The binder covered a patch of the type I-E CRISPR-associated protein Cse2/CasB from Alphaproteobacteria where the N-terminal loop runs into a helix. The patch continued across a second loop and onto the start of a later helix, presenting a mixture of acidic groups, accessible backbone and nonpolar side chains.

Target sequence: MNDDPASPGAVILGWWGQNIGLRDSGAARALAARLRRNTDVEILCEAPVQELAPKLGLNSAGNARRLLRLVRVLAEFRDNSAESFAHRLGGSDPVLSPARFQRLLRADGDELTTALIRAARMLGPVETRRCNIARLGQDLLYWNDTTRMRWSFDYFHAPQPEAPQPIATETPA

Starting binder, a nanobody (VHH) of 115 residues: QLQLVESGGGLVQAGGSMRLSCAASRNISIVWAGWHRQAPGKQRELVAKILGENTSYADSVKGRFTISRDNTKNTVYLQMNSLKVEDTAVYYCAAIFIYGMKFYWGQGTQVTVSS

Folding the sequences together gives this model.
Amino acid sequence: MNDDPASPGAVILGWWGQNIGLRDSGAARALAARLRRNTDVEILCEAPVQELAPKLGLNSAGNARRLLRLVRVLAEFRDNSAESFAHRLGGSDPVLSPARFQRLLRADGDELTTALIRAARMLGPVETRRCNIARLGQDLLYWNDTTRMRWSFDYFHAPQPEAPQPIATETPA
Amino acid sequence: QLQLVESGGGLVQAGGSMRLSCAASRNISIVWAGWHRQAPGKQRELVAKILGENTSYADSVKGRFTISRDNTKNTVYLQMNSLKVEDTAVYYCAAIFIYGMKFYWGQGTQVTVSS
Repeated sequence: MNDDPASPGAVILGWWGQNIGLRDSGAARALAARLRRNTDVEILCEAPVQELAPKLGLNSAGNARRLLRLVRVLAEFRDNSAESFAHRLGGSDPVLSPARFQRLLRADGDELTTALIRAARMLGPVETRRCNIARLGQDLLYWNDTTRMRWSFDYFHAPQPEAPQPIATETPA
Repeated sequence: QLQLVESGGGLVQAGGSMRLSCAASRNISIVWAGWHRQAPGKQRELVAKILGENTSYADSVKGRFTISRDNTKNTVYLQMNSLKVEDTAVYYCAAIFIYGMKFYWGQGTQVTVSS
């Protein structure tokens, strides 16, 4: 009947795809560049950013830091893929060292935003950066201990198989 | 449980056409979808993706392949025209549903293009 409300991750993915992740759009490339380099106030003056805020319940001054973190970090990525950001940073030959990853997980406020952006840039040139955008967006929106624990397992590649399993064999109780 | 089910693969002569389908097993909207393929001995590669009204294609298939979706059926299609022997692969659909963040993968469907 009526559509159920989208998850915050799905909302963020849709917004990112419309405004940032389109390879052939000059406007999307320009917006992404501004989000990556401009001041907090300049970013908060972007119409697409102000359009996102109410969809996530972040349309108040008290939520400006969460909104800024979200859009700045999302602007570091140009493509959507299966692996989480933490998965992309880790593994047996990690892009981000375990010590730096631990510091990232302990950071908060502006330090967290800075650490996330620096980590994204270690993945390579912006044109090649990809991760699961919906997951990243929702994790940044709800940055808590449960999220940090999940990022830890992702970083070490513990819970995520590389190939899909047959769907018929996954019937949870 | 929620699954992606591919169909439409098989054997086709070079120059021919084939349409792959990927349907959600429940009435749940797809937000992002992509078609990937994996030829023997090769890495899986993304050949087409759709997000909202926007589509994007790998250079190797531009002009020959078209991704589309029917939101009323929660189904994503890959129309493959002017098929080449190099298009022989197992084709996988992938999607993110409106209520989650996880990539769901189909089981894959074989496409074989004979000369």

All structures and effects on binding described here were computed, so they are plausible estimates rather than measurements. Residues are numbered sequentially along each chain, not by an antibody scheme.

In the starting complex, the binder's Val31, Leu51 and Ile96, from the loops CDR1, CDR2 and CDR3 respectively, gathered around target Leu13. Binder Lys49 formed a salt bridge with target Asp79, and CDR3 stretched from the target's N-terminal loop to the later helix. Each design in the series was made from, and ranked against, the best sequence up to that point, called the baseline. All swaps were in the binder.

## Design 1: positions 54 and 98

With Asn54Ser and Ile98Val, the modelled complex seemed more loosely bound than the starting one. In CDR2, Asn54 had rested against target Leu22, while in CDR3, Ile98 had covered target Ala6 and hydrogen-bonded through its backbone to target Ser7. Both swaps shortened a side chain and may have thinned this packing, but the variant could not be placed reliably. The start remained the baseline.

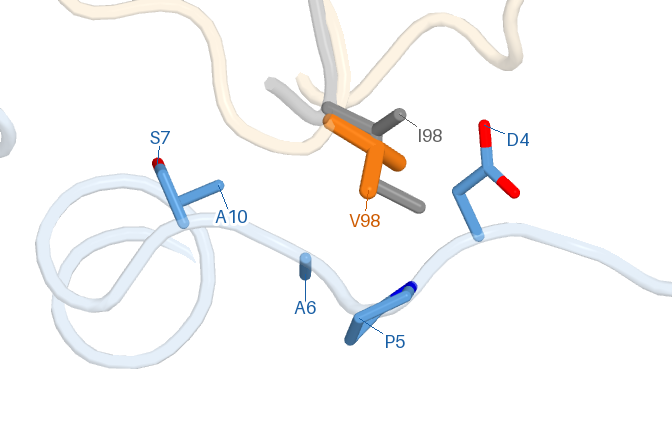
Ile98Val is overlaid on the earlier pose, with the old side chain in gray, the new one in orange and target residues including Ala6 and Ser7 in blue. Here and below, any dashes link polar atoms that lie close in one sampled model; the text follows the consensus of the predictions, so the two can differ.

## Design 2: positions 101 and 103

Once Met101Val and Phe103Tyr were in the sequence, predicted affinity was lower. In CDR3, Met101 had lain against target Ala134, Arg135 and Gln138, and Phe103 against target Ser81, Ala82 and Asn132. Valine branches close to the backbone, and tyrosine adds a hydroxyl that is costly to bury without a partner. With no dependable structure for the variant, neither could be singled out, and both were dropped.

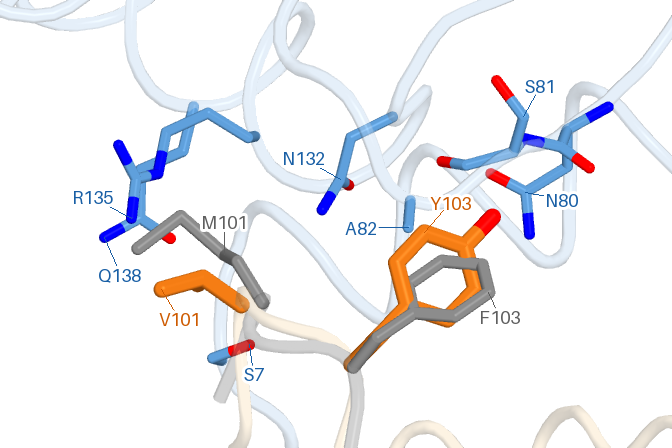
Met101Val and Phe103Tyr are superimposed on the earlier pose beside target Ser81, Ala82, Asn132, Arg135 and Gln138.

## Design 3: position 101

With Met101Thr in place, the target was predicted to be engaged far better than by the baseline. Threonine kept methionine's backbone hydrogen bond to target Asn132 and its packing against target Ala134, Arg135 and Gln138, so the contacts alone did not explain the gain. A compact side chain with a hydroxyl may suit this partly polar surface better than a long, flexible, nonpolar one. The similarly shaped valine lacks that hydroxyl, although it had been tried only alongside another swap. Thr101 was carried forward.

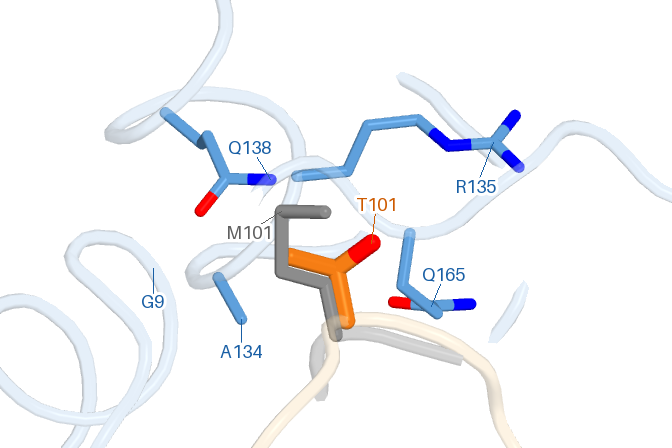
Met101Thr is shown with target Gly9, Ala134, Arg135 and Gln138.

## Design 4: positions 31 and 98

With Val31Ala and Ile98Asp, the computed complex seemed far more loosely bound. Val31 had leaned on target Leu13 and Ile98 on target Ala6, but their replacements could not be located with confidence. Alanine probably offered less nonpolar surface, while aspartate would have brought a negative charge near target Asp4. Neither swap was kept.

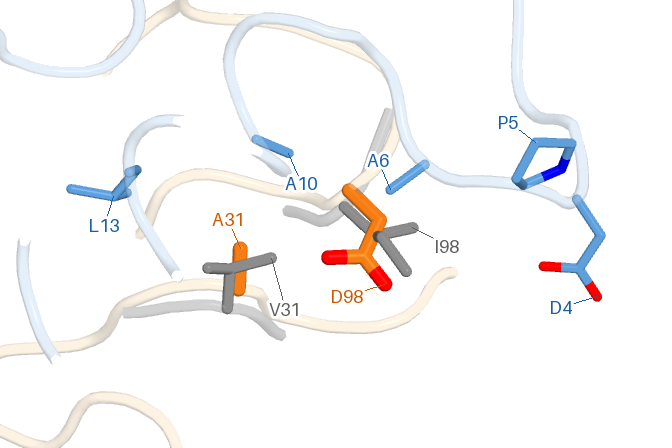
Val31Ala and Ile98Asp appear with target Asp4, Ala6, Ala10 and Leu13.

## Design 5: positions 100 and 104

Once Gly100Leu and Tyr104His were introduced, expected affinity was much lower. The backbone of Gly100 had hydrogen-bonded to target Ser7, which leucine only grazed. Position 104 made no lasting contact with the target as either tyrosine or histidine. The lost bond was a plausible cause, though His104 might also have altered the shape of CDR3. The baseline stood.

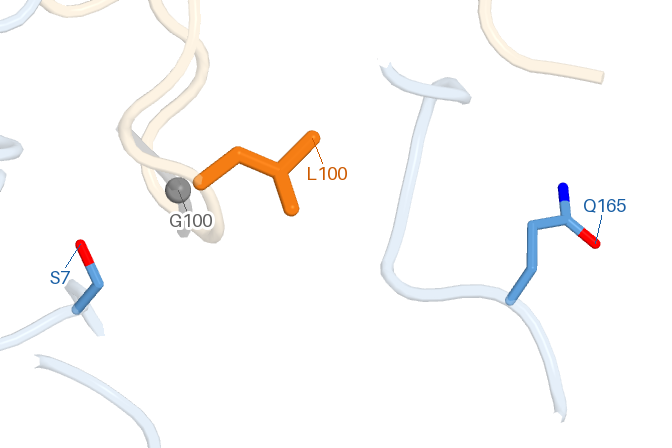
Gly100Leu is drawn beside target Ser7 and Gln165.

## Design 6: positions 51 and 103

With Leu51Val and Phe103Met in place, modelled engagement of the target was far worse than the baseline's. Leu51 had spanned target Leu13, Trp16 and Gly17, whereas the shorter valine reached only Gly17. Phe103 had contacted target Asn80, Ser81, Ala82 and Asn132, of which methionine retained Ser81 and Ala82. The binder shifted and its Val31 met target Ala10, apparently too little to offset the lost packing. Both swaps were discarded.

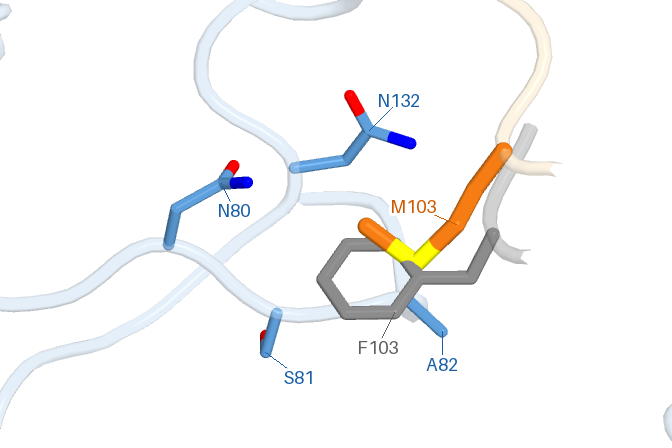
Phe103Met is shown among target Asn80, Ser81, Ala82 and Asn132.

## Design 7: positions 100 and 103

With Gly100Asn and Phe103Leu, the predicted complex seemed much more loosely bound. No trustworthy arrangement emerged, so the fate of the backbone bond from position 100 to target Ser7 was unknown. Leucine may have been a poor substitute for the flat ring that had lain against the target's Asn80 to Ala82 loop, but its effect could not be separated from that of Asn100. The baseline was retained.

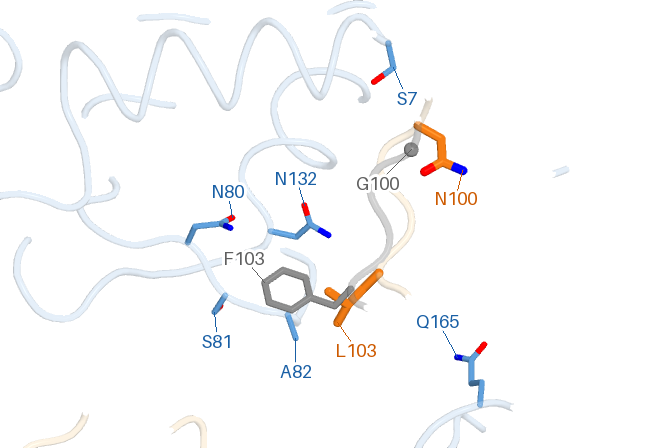
Gly100Asn and Phe103Leu appear with target Ser7, Asn80, Ser81, Ala82 and Asn132.

## Design 8: positions 51 and 96

Once Leu51Trp and Ile96Leu were in the sequence, computed affinity fell sharply. Both original residues had pressed against target Leu13, and Leu51 also against target Trp16 and Gly17. Tryptophan may have been too bulky to lie along this helix, or the altered branching at position 96 may have spoiled the fit. The variant's placement was too uncertain to tell, and neither swap was adopted.

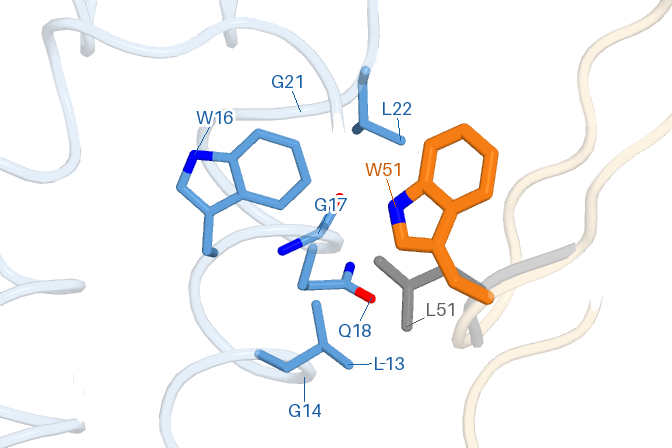
Leu51Trp is laid onto the earlier pose near target Leu13, Trp16, Gly17 and Leu22.

## Design 9: positions 99 and 100

With Tyr99Ser and Gly100Ser in place, the target was predicted to be engaged better than by the baseline. There, Tyr99 had only brushed target Pro5 and Ser7, and Ser99 made similarly faint contact with these and with target Asp4. Ser100 preserved the backbone hydrogen bond to target Ser7. The binder also settled differently, and its Arg26 in CDR1 gained a salt bridge with target Asp4. Removing a large, little-used ring may have allowed that adjustment, although neither swap was tested alone. Both entered the baseline.

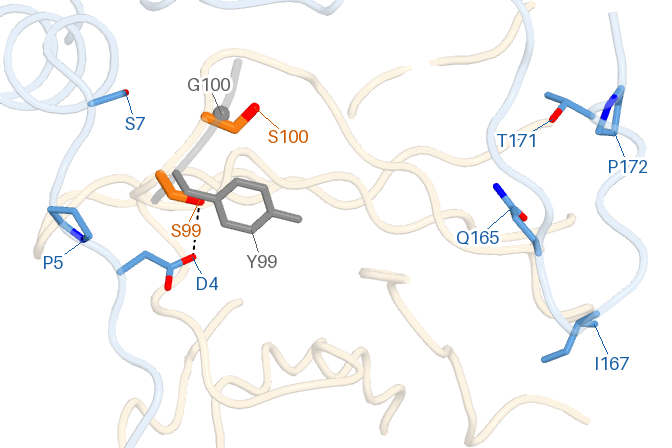
Tyr99Ser and Gly100Ser are drawn with target Asp4, Pro5 and Ser7.

## Design 10: positions 100 and 102

With Ser100His and Lys102Asp, the modelled complex seemed more tightly bound. The pose moved again, and histidine kept the backbone bond to target Ser7, showing that position 100 did not have to be small. Lys102 had made no stable contact, while Asp102 lightly touched target Asn132 and Arg135. Exchanging a positive charge for a negative one near that arginine may have helped, but the credit belonged to the pair, and both were carried forward.

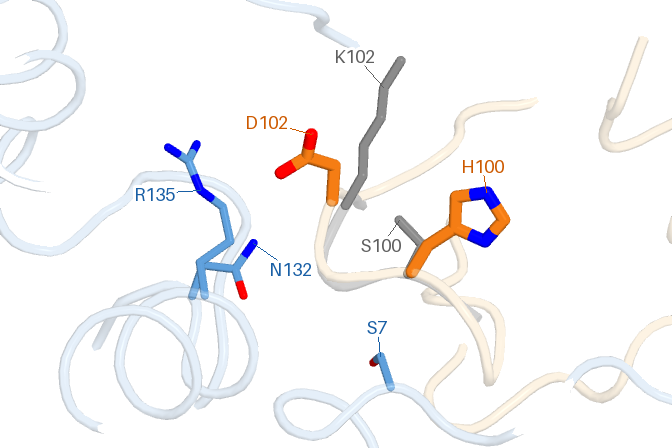
Ser100His and Lys102Asp are shown beside target Ser7, Asn132 and Arg135.

## Design 11: positions 51 and 103

Once Leu51Tyr and Phe103Met were introduced, predicted affinity was far lower. Tyrosine stayed on target Gly17 and hydrogen-bonded to the backbone of target Gly21, but gave up leucine's contacts with target Leu13 and Trp16. Of the target residues under the Phe103 ring, methionine held only Ala82, and binder Val31 also lost target Leu13. The new polar bond apparently did not repay so much lost packing, and the baseline stayed as it was.

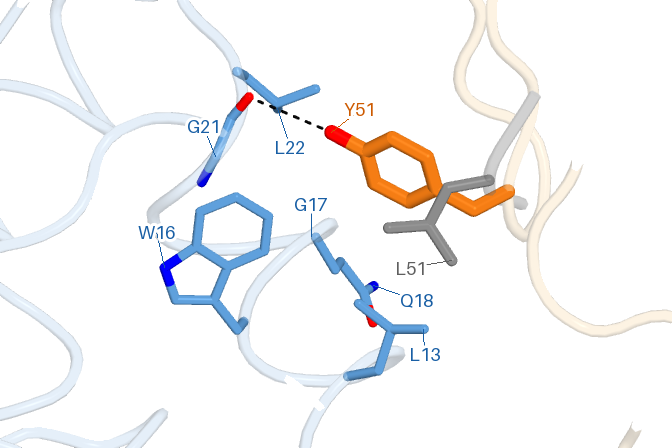
Leu51Tyr appears with target Leu13, Trp16, Gly17 and Gly21.

## Design 12: position 56

With Ser56Trp in place, the target was expected to be engaged about as well as by the baseline. Neither serine nor tryptophan made persistent contact with the target from this CDR2 position. The large ring seemed to be tolerated without finding a surface to cover, and it was not kept.

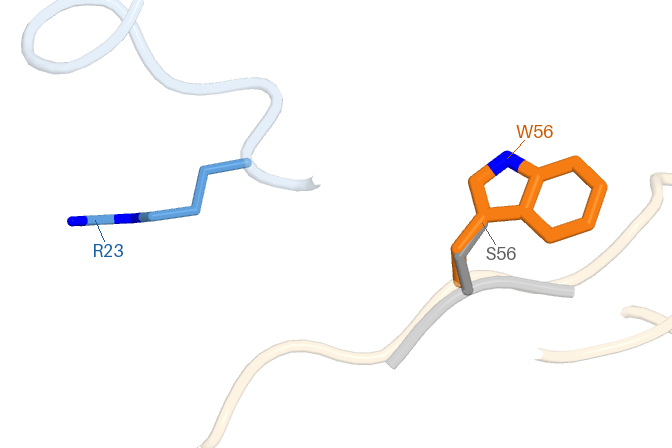
Ser56Trp is drawn with target Arg23.

## Design 13: positions 27 and 98

With Asn27Asp and Ile98Lys, the computed complex seemed more loosely bound. In CDR1, Asn27 had rested on target Asn2, whereas aspartate merely skimmed target Met1 and Asn2. Lys98 kept isoleucine's contact with target Ala6 and its backbone pairing with target Ser7, and added a hydrogen bond to the backbone of target Asp4. However, Asp4 lost its packing with binder Ile28 and its hydrogen bond with binder Ser99. The exchange appeared to leave the target's N-terminal loop less well held, and both swaps were set aside.

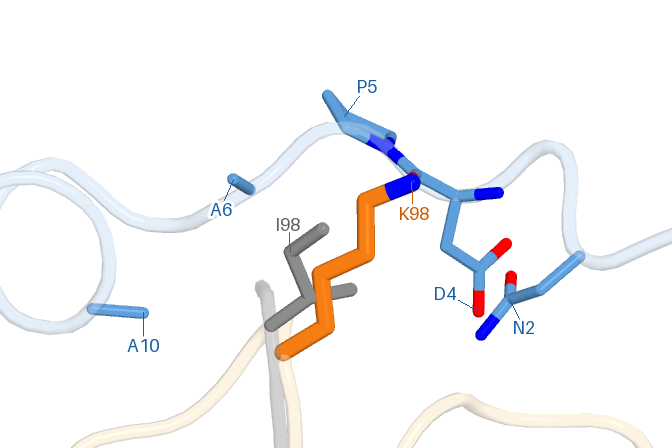
Ile98Lys is shown near target Asn2, Asp4, Pro5 and Ala6.

## Design 14: positions 29 and 54

Once Ser29Thr and Asn54Tyr were in the sequence, predicted affinity was essentially unchanged. Ser29 had lacked a steady partner, while Thr29 lay against target Asn2 and made a backbone hydrogen bond to it. Tyr54 remained on target Leu22 but lost asparagine's hydrogen bond to the backbone of target Gly17, and binder Val31 came away from target Leu13. Gains and losses may have cancelled, and the baseline was retained.

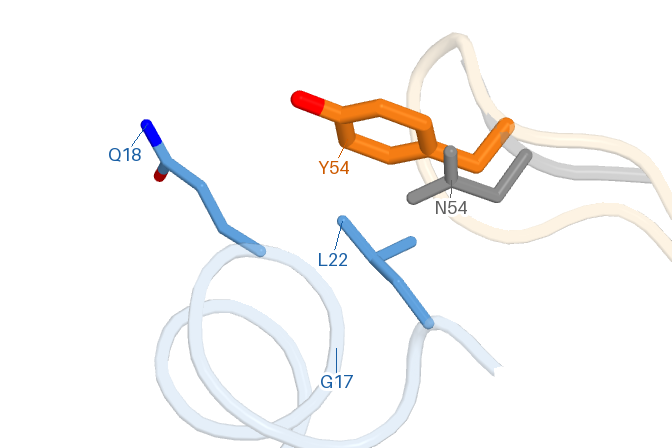
Asn54Tyr appears beside target Gly17, Gln18 and Leu22.

## Design 15: position 28

With Ile28Lys in place, modelled engagement of the target was worse than the baseline's. In CDR1, Ile28 had lain against target Asp4, and lysine formed a salt bridge with it instead. The binder shifted, however, and its Arg26 lost its own bridge to the same aspartate. The swap thus seemed to exchange one ion pair for another while sacrificing packing, and it was not adopted.

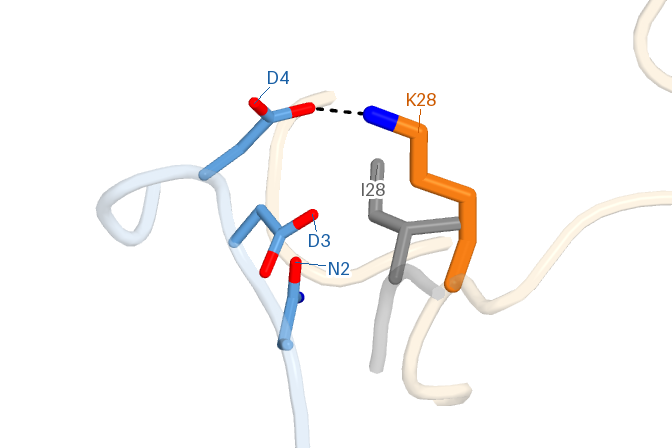
Ile28Lys is drawn with target Asn2, Asp3 and Asp4.

## The final complex

Design 10 was the best overall and was predicted to bind far better than the start. It differed from the start by Tyr99Ser, Gly100His, Met101Thr and Lys102Asp, all in CDR3.

Final sequence: QLQLVESGGGLVQAGGSMRLSCAASRNISIVWAGWHRQAPGKQRELVAKILGENTSYADSVKGRFTISRDNTKNTVYLQMNSLKVEDTAVYYCAAIFISHTDFYWGQGTQVTVSS

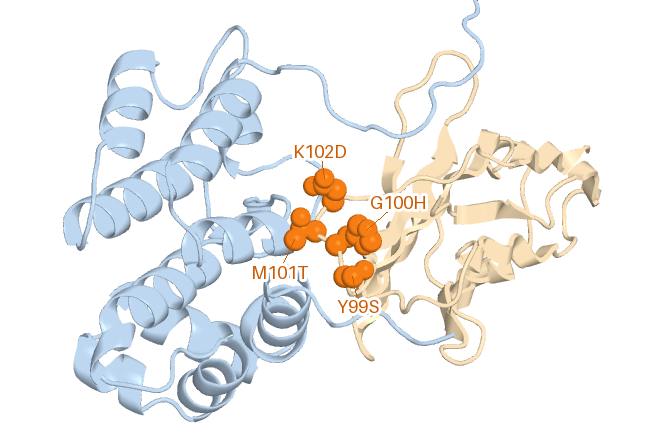
The whole final complex is shown with the target in pale blue, the binder in pale orange and the side chains that differ from the start as orange spheres.

## What the target wants from a binder

The predictions favored aliphatic binder residues, Val31, Leu51 and Ile96, around target Leu13, with Ile98 on target Ala6 and the Phe103 ring against target Asn80 to Ala82 and Asn132. Every design that altered these positions ranked lower, even with conservative replacements, although each carried more than one swap.

In the middle of CDR3, they favored polar side chains. The clearest evidence was for the small Thr101 against the target's later helix. Ser99 near target Asp4, His100 with its backbone bond to target Ser7, and Asp102 near target Arg135 were supported only in combination. Salt bridges from binder Arg26 to target Asp4 and from binder Lys49 to target Asp79 accompanied this arrangement.

The predictions argued against shrinking or enlarging Leu51, replacing the Phe103 ring, or adding lysine near the already paired target Asp4. They gave no reward for a new hydrogen bond or salt bridge that came at the expense of existing packing.